Interviewer: The target is a 2'-5' RNA ligase family protein from Bacteroidota.

Target sequence: MTVKKYFLAIVIPPPLFEKVEAVKQKLFEQNSLKGALRSPAHITLHRPFEWKEEKENELIETLSAFNFTPTFNVELNNFSFFEPRVIYVDVVPNNDLLNLYNALKLHAKKELKLFNEVNDMRGYHPHVTVAFRDLKKPMFYELKTCFENEKLTGIFAINNFSLLKLEKKWEVLKTFSFNNL

Starting minibinder: MEEEVEKFFEDIFSPEGEKKFYELAPEPEEREVIQKMLNAFYLGPFTKEIDKEFEELIEKIKKR

Predicted structure:
Amino acid sequence: MTVKKYFLAIVIPPPLFEKVEAVKQKLFEQNSLKGALRSPAHITLHRPFEWKEEKENELIETLSAFNFTPTFNVELNNFSFFEPRVIYVDVVPNNDLLNLYNALKLHAKKELKLFNEVNDMRGYHPHVTVAFRDLKKPMFYELKTCFENEKLTGIFAINNFSLLKLEKKWEVLKTFSFNNL
Amino acid sequence: MEEEVEKFFEDIFSPEGEKKFYELAPEPEEREVIQKMLNAFYLGPFTKEIDKEFEELIEKIKKR
């Protein structure tokens, strides 16, 4: 039996996808940072979890049964920081995104026995990571001065979420539309 | 050592690194700190309190 890792996310759509990926690529070329390159640009909805690969079809079927309305817009609003470890593109506060997070958390708990609680009362903080894990503290502060005034903005419509699977890197396995027509 | 901390940090998101990290931190309380760190990275918020707990765990591992 093989256990694999998965997570649930909103994958950033074009043209913002290419903009975020370009930032990650520049950080790799100029600063040797590759931690964020292991996944496509995304907003995490459900933290990584383990699942038996032989039961992957059951996972997909259960996630396909998830329903959510409405379609809604998400706005990215420049760079921000989880000091001293993470550089990310910030997401403008959004009640529909929070409702999606909570609905998917409940669905995963009820149907899959998966838990997706945040650490503290401040709650879920959606973000698009561009540097983490291999980001050293001195370099974090150097890059913070570079990114504090950099712009990356955009609005995109969300009508789906994706299941990602870890192979050599995180790959989209299946995308689920909110509209089950 | 700083190099050891960086290695553990870089390894935590690979299958081999995550396994090694849990081997170095076998106690339930230590594993909770690792999970809090990962949760903060994925779901936010990442705080100085979580960073402090993680740094304390790394120091404890170094002394073993």

All structures and binding effects here are computed predictions, untested by experiment.

What does the binder's loop mutation Phe46 to Val do?

Designer: Predicted binding is about the same, so the starting design stays. Like the ring, the smaller valine rests against the target's Phe82 and Arg85, which may explain the tolerance.

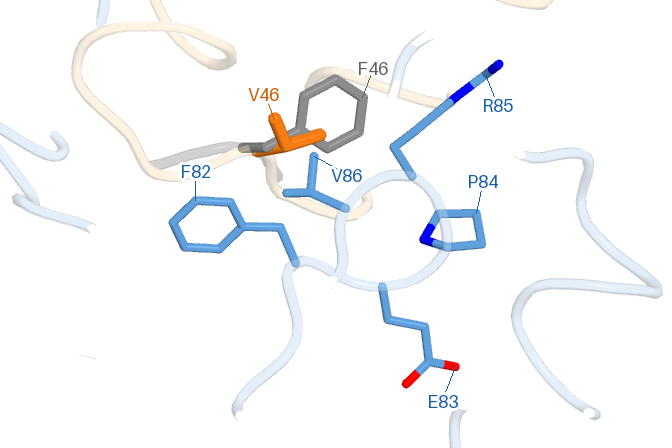
Phe46 to Val, with the old side chain gray, the new one orange, and target residues including Phe82 and Arg85 blue. Only one of the repeated predictions is pictured each time, with dashes for its possible hydrogen bonds; the discussion ignores those that don't recur across predictions.

Interviewer: What about Glu10 to Arg in helix 1, with Lys36 to Thr in helix 3?

Designer: Computed binding goes down sharply, and both are dropped. Glu10 lay against the target's Asp134, while Lys36 grazed its Asn119. This design cannot be placed reliably, so neither mutation can be singled out.

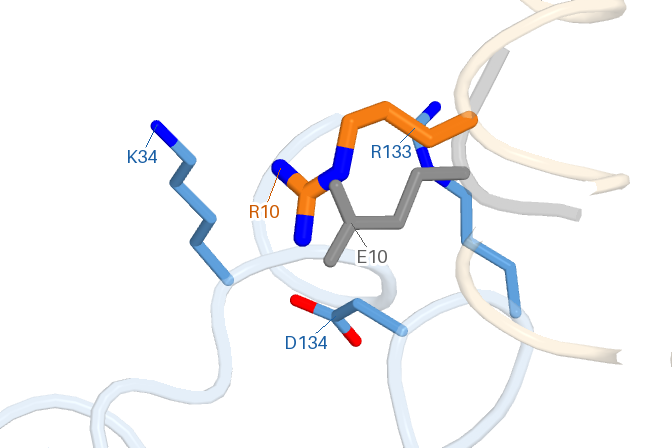
Glu10 to Arg, overlaid on the earlier pose, near target Lys34, Arg133 and Asp134.

Interviewer: And Lys48 to Pro, in helix 4?

Designer: Predicted binding hardly changes, and Lys48 stays. Neither side chain makes lasting contact with the target.

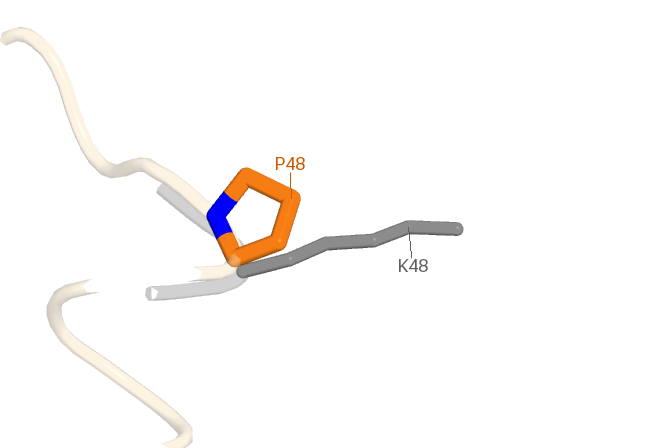
Lys48 to Pro, with no target residue close enough to draw.

Interviewer: How about Phe13 to Leu in helix 1, with Gly44 to Ser in a loop?

Designer: This is a far poorer predicted binder and is discarded. Phe13 sat against the target's Phe132 and Arg133, and Gly44 skimmed its Phe82, Gly123, His125 and His127. Leucine may lose aromatic packing, or serine may crowd the loop, but without a dependable pose both are guesses.

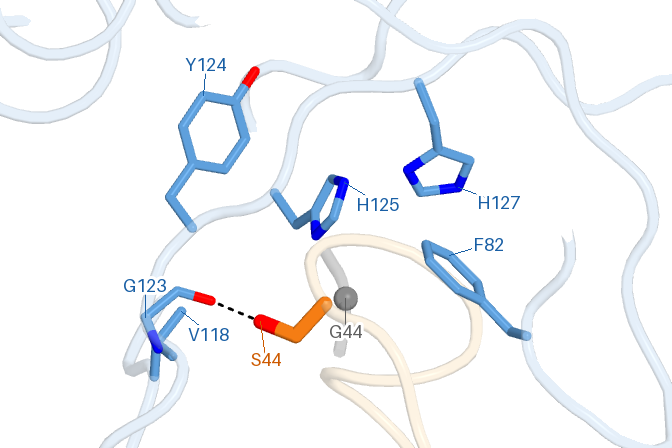
Gly44 to Ser, near target Phe82, Gly123, His125 and His127.

Interviewer: What follows from Asn39 to Asp and Leu43 to Arg, both in helix 3?

Designer: The modelled interaction gets weaker, so neither is kept. Asp39 replaces a hydrogen bond to the target's Arg47 with salt bridges to its Arg47 and Arg122, but approaches its negative Asp120. Arg43 pairs with target Glu117 and Asp120, giving up leucine's packing against Thr44, Tyr101 and Asn116. The new charge pairs may not repay the repulsion and lost packing.

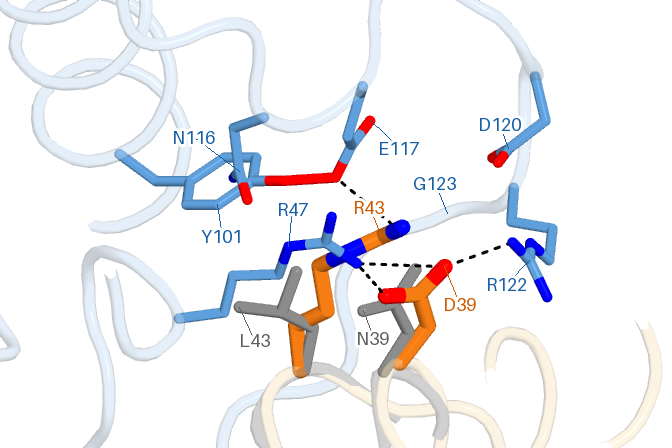
Leu43 to Arg and Asn39 to Asp, near target Arg47, Glu117, Asp120 and Arg122.

Interviewer: What does Phe46 to Tyr do?

Designer: It is predicted to strengthen binding, giving the best design so far. The ring still lies against the target's Phe82 and Arg85, so local contacts don't explain the gain. Elsewhere, binder Glu6 gains a salt bridge to target Arg85, Pro15's backbone hydrogen-bonds to target Lys5, and Glu18 switches from that lysine to target Arg47.

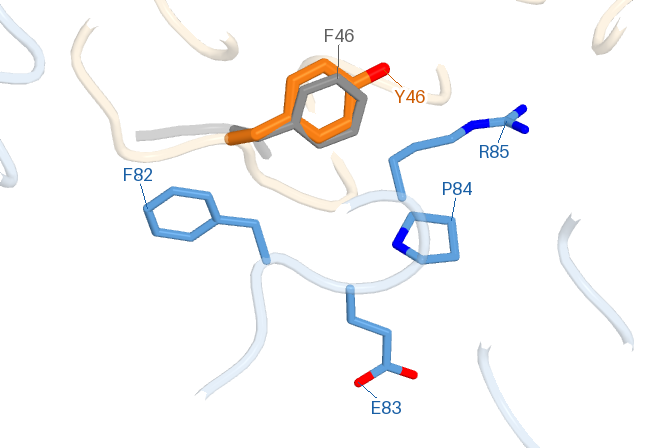
Phe46 to Tyr, beside target Phe82 and Arg85.

Interviewer: And Pro15 to Tyr in helix 2, with Gln35 to Leu in helix 3?

Designer: Predicted binding is weaker, and both are dropped. Tyr15 loses the backbone hydrogen bond to the target's Lys5. Gln35 rested on target Val118, whereas leucine only brushes target Arg47. Either loss could matter.

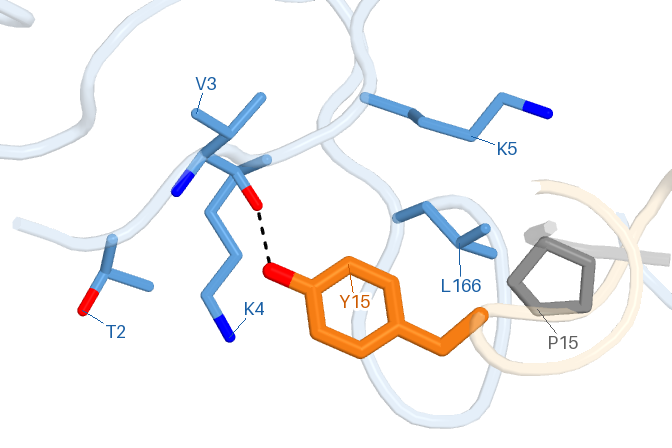
Pro15 to Tyr, near target Lys5 and Leu166.

Interviewer: What about Leu43 to Val?

Designer: Computed binding goes down, so leucine stays. Valine keeps the backbone hydrogen bond with the target's His125 and touches its Thr44, but loses its Tyr101, Asn116 and Tyr124. A hydrophobic side chain here apparently also needs reach.

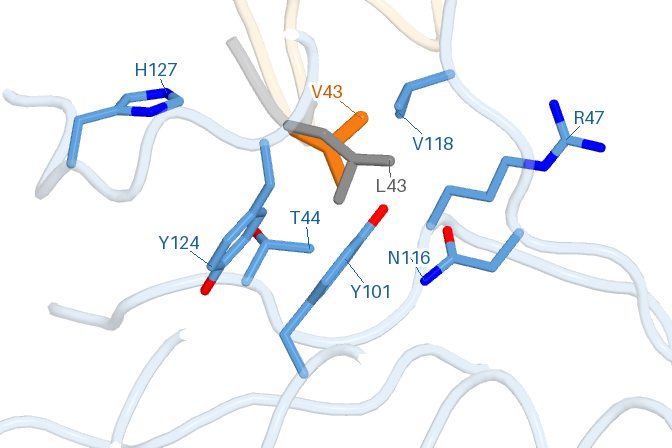
Leu43 to Val, among target Thr44, Tyr101, Asn116 and Tyr124.

Interviewer: How do Phe9 to Val in helix 1 and Glu55 to Leu in helix 4 fare?

Designer: The modelled interaction is about as strong as before, and neither is adopted. Val9 still meets the target's Arg85, while Leu55 gives up salt bridges to its Arg85 and Lys137. Those bridges may be dispensable, or new contacts elsewhere may compensate.

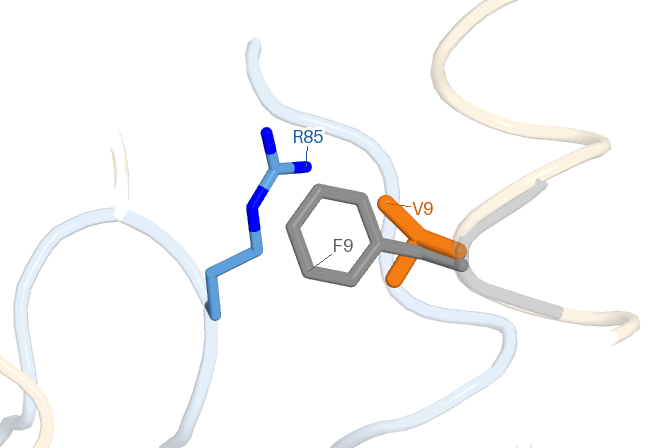
Phe9 to Val, beside target Arg85.

Interviewer: And Lys36 to Asp?

Designer: It is predicted to weaken binding greatly, so lysine stays. Lys36 had no persistent target contact, and the new design has no trustworthy pose, so contacts don't explain it. Repulsion from the target's nearby Glu117 is one possibility.

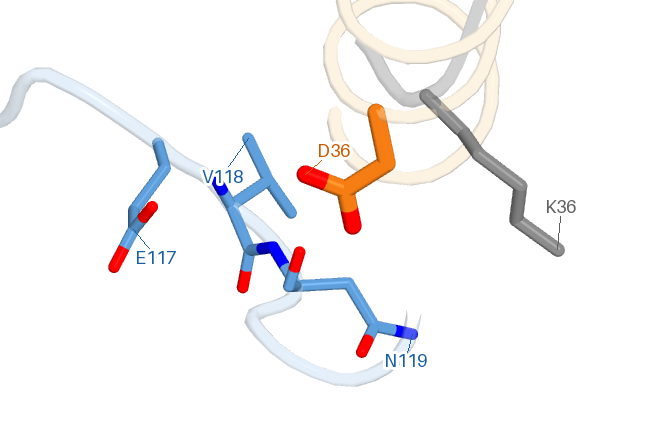
Lys36 to Asp, overlaid on the earlier pose, near target Glu117, Val118 and Asn119.

Interviewer: What happens with Asp51 to Trp, in helix 4?

Designer: The design is a poorer predicted binder and is set aside. Tryptophan lies against the target's Pro84 and Arg85 but cannot form aspartate's salt bridges to its Arg85 and Lys137. Bulk seems a poor substitute for charge here.

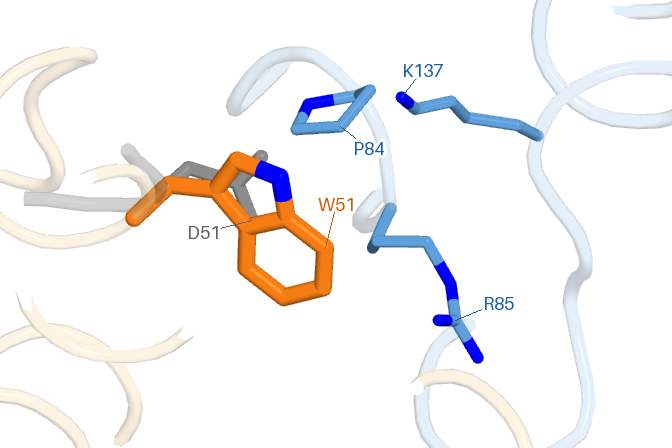
Asp51 to Trp, beside target Pro84, Arg85 and Lys137.

Interviewer: What about Ser14 to Asp, in the loop after helix 1?

Designer: Computed binding goes up, and Asp14 joins Tyr46 in the best design so far. Serine scarcely reached the target's Lys5 and Arg133, whereas aspartate forms salt bridges with its Arg38 and Arg133. Matching this positive patch probably outweighs the polar contacts lost elsewhere.

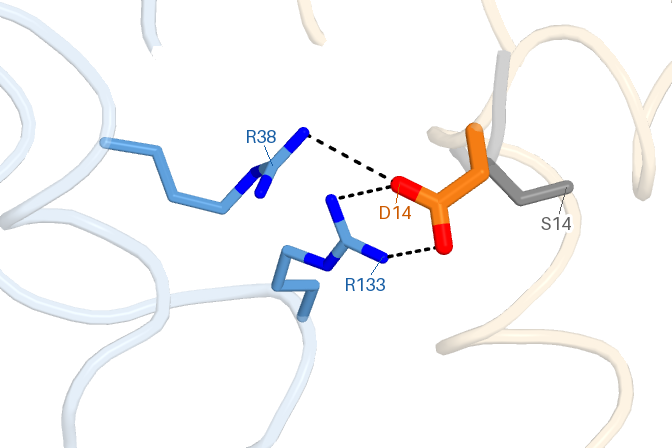
Ser14 to Asp, with target Arg38 and Arg133.

Interviewer: And Asn39 to Arg with Ala40 to Gly, in helix 3?

Designer: Predicted binding is stronger, and both carry forward. Asn39 leaned on the target's Val118. Arginine keeps that contact and extends along the target's Arg47 and Met121, hydrogen-bonding to its Tyr101 and Gly123 backbone and forming a salt bridge with its Glu117. Ala40 had no stable contact, and glycine only grazes target Phe82 and Met121. Arginine's length and charged tip offer the likelier explanation, but no design separates the mutations.

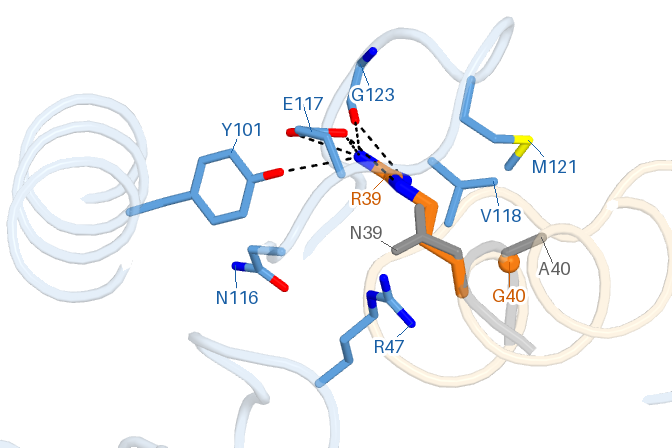
Asn39 to Arg and Ala40 to Gly, near target Arg47, Tyr101, Glu117 and Met121.

Interviewer: What do Phe41 to Ile, in helix 3, and Glu55 to Gln do?

Designer: The modelled interaction gets stronger, making this the best design so far. Ile41 keeps the contact with target Val86 and the backbone hydrogen bond to its His127, but leaves its Arg85 and Phe132. Gln55 loses the salt bridges to target Arg85 and Lys137, while binder Glu6 trades its own bridge for a hydrogen bond to that lysine's backbone. These changes, mostly losses, don't readily explain the gain, and neither mutation can take sole credit.

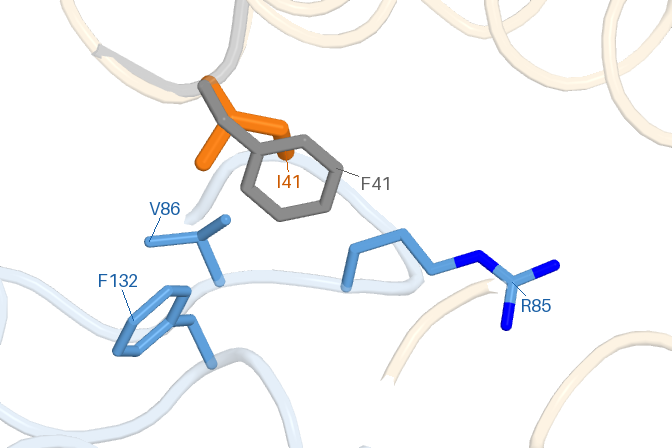
Phe41 to Ile, beside target Arg85, Val86 and Phe132.

Interviewer: How about Ile41 to Tyr?

Designer: Predicted binding is far weaker, so isoleucine stays. It sat against the target's Val86, whereas the tyrosine design has no reliable placement. Since phenylalanine was accommodated earlier, the trouble may be fitting or burying the extra hydroxyl.

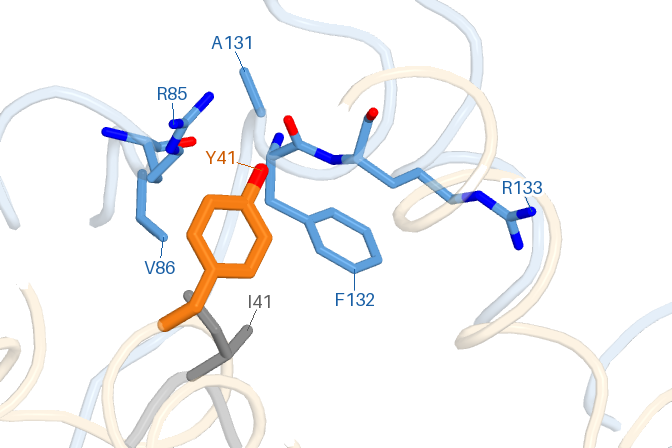
Ile41 to Tyr, overlaid on the earlier pose, near target Arg85, Val86 and Phe132.

Interviewer: And Asp14 to Glu?

Designer: Computed binding holds roughly level, and Asp14 remains. Glutamate keeps the salt bridge to the target's Arg133 but loses its Arg38, suggesting that negative charge matters more than exact length.

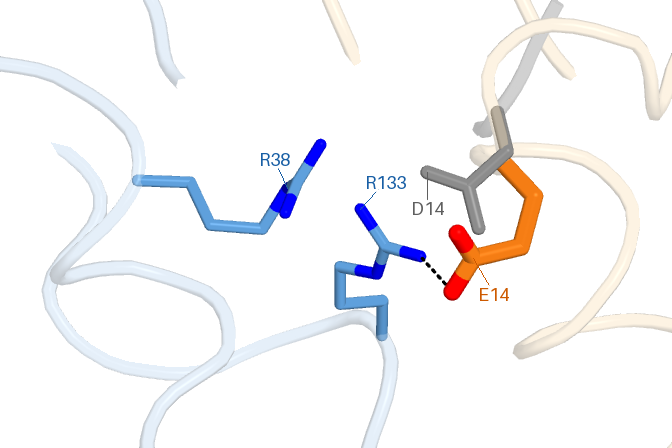
Asp14 to Glu, with target Arg38 and Arg133.

Interviewer: Which design is best overall?

Designer: The one combining Ser14 to Asp, Asn39 to Arg, Ala40 to Gly, Phe41 to Ile, Phe46 to Tyr and Glu55 to Gln. Its predicted binding is far stronger than the starting design's, and its interface is modelled with confidence.

Final sequence: MEEEVEKFFEDIFDPEGEKKFYELAPEPEEREVIQKMLRGIYLGPYTKEIDKEFQELIEKIKKR

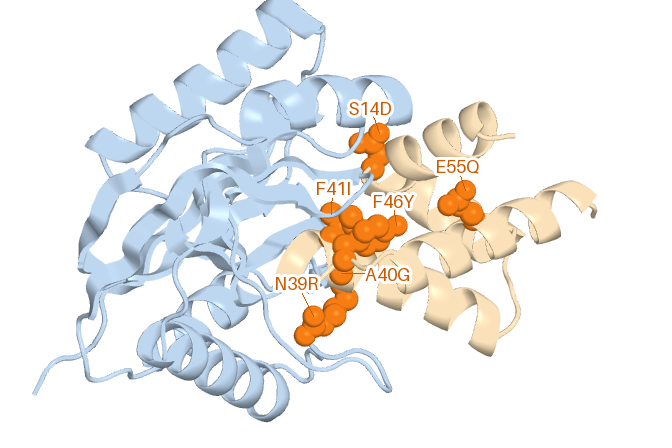
The final complex, with the target pale blue, the binder pale orange, and side chains that differ from the start as orange spheres.

Interviewer: What does this target want from a binder?

Designer: The predictions favor a core at binder positions 39 to 46, with backbone hydrogen bonds to the target's Thr44, His125 and His127. The preferred side chains are a long arginine at 39 reaching target Tyr101, a hydrophobic isoleucine at 41 against target Val86, leucine at 43 against target Tyr101 and Tyr124, and tyrosine at 46 over target Phe82 and Arg85. The support for Arg39 and Ile41 comes from paired mutations. Around that core, the models favor acids at 14, facing target Arg38 and Arg133, and at 51, facing target Arg85.

They disfavor aspartate at 36, tyrosine at 41, the shorter valine at 43 and tryptophan at 51. Less directly, paired mutations argue for keeping the binder's Phe13, Pro15 and Gly44, and against trading hydrophobic packing at 43 for salt bridges.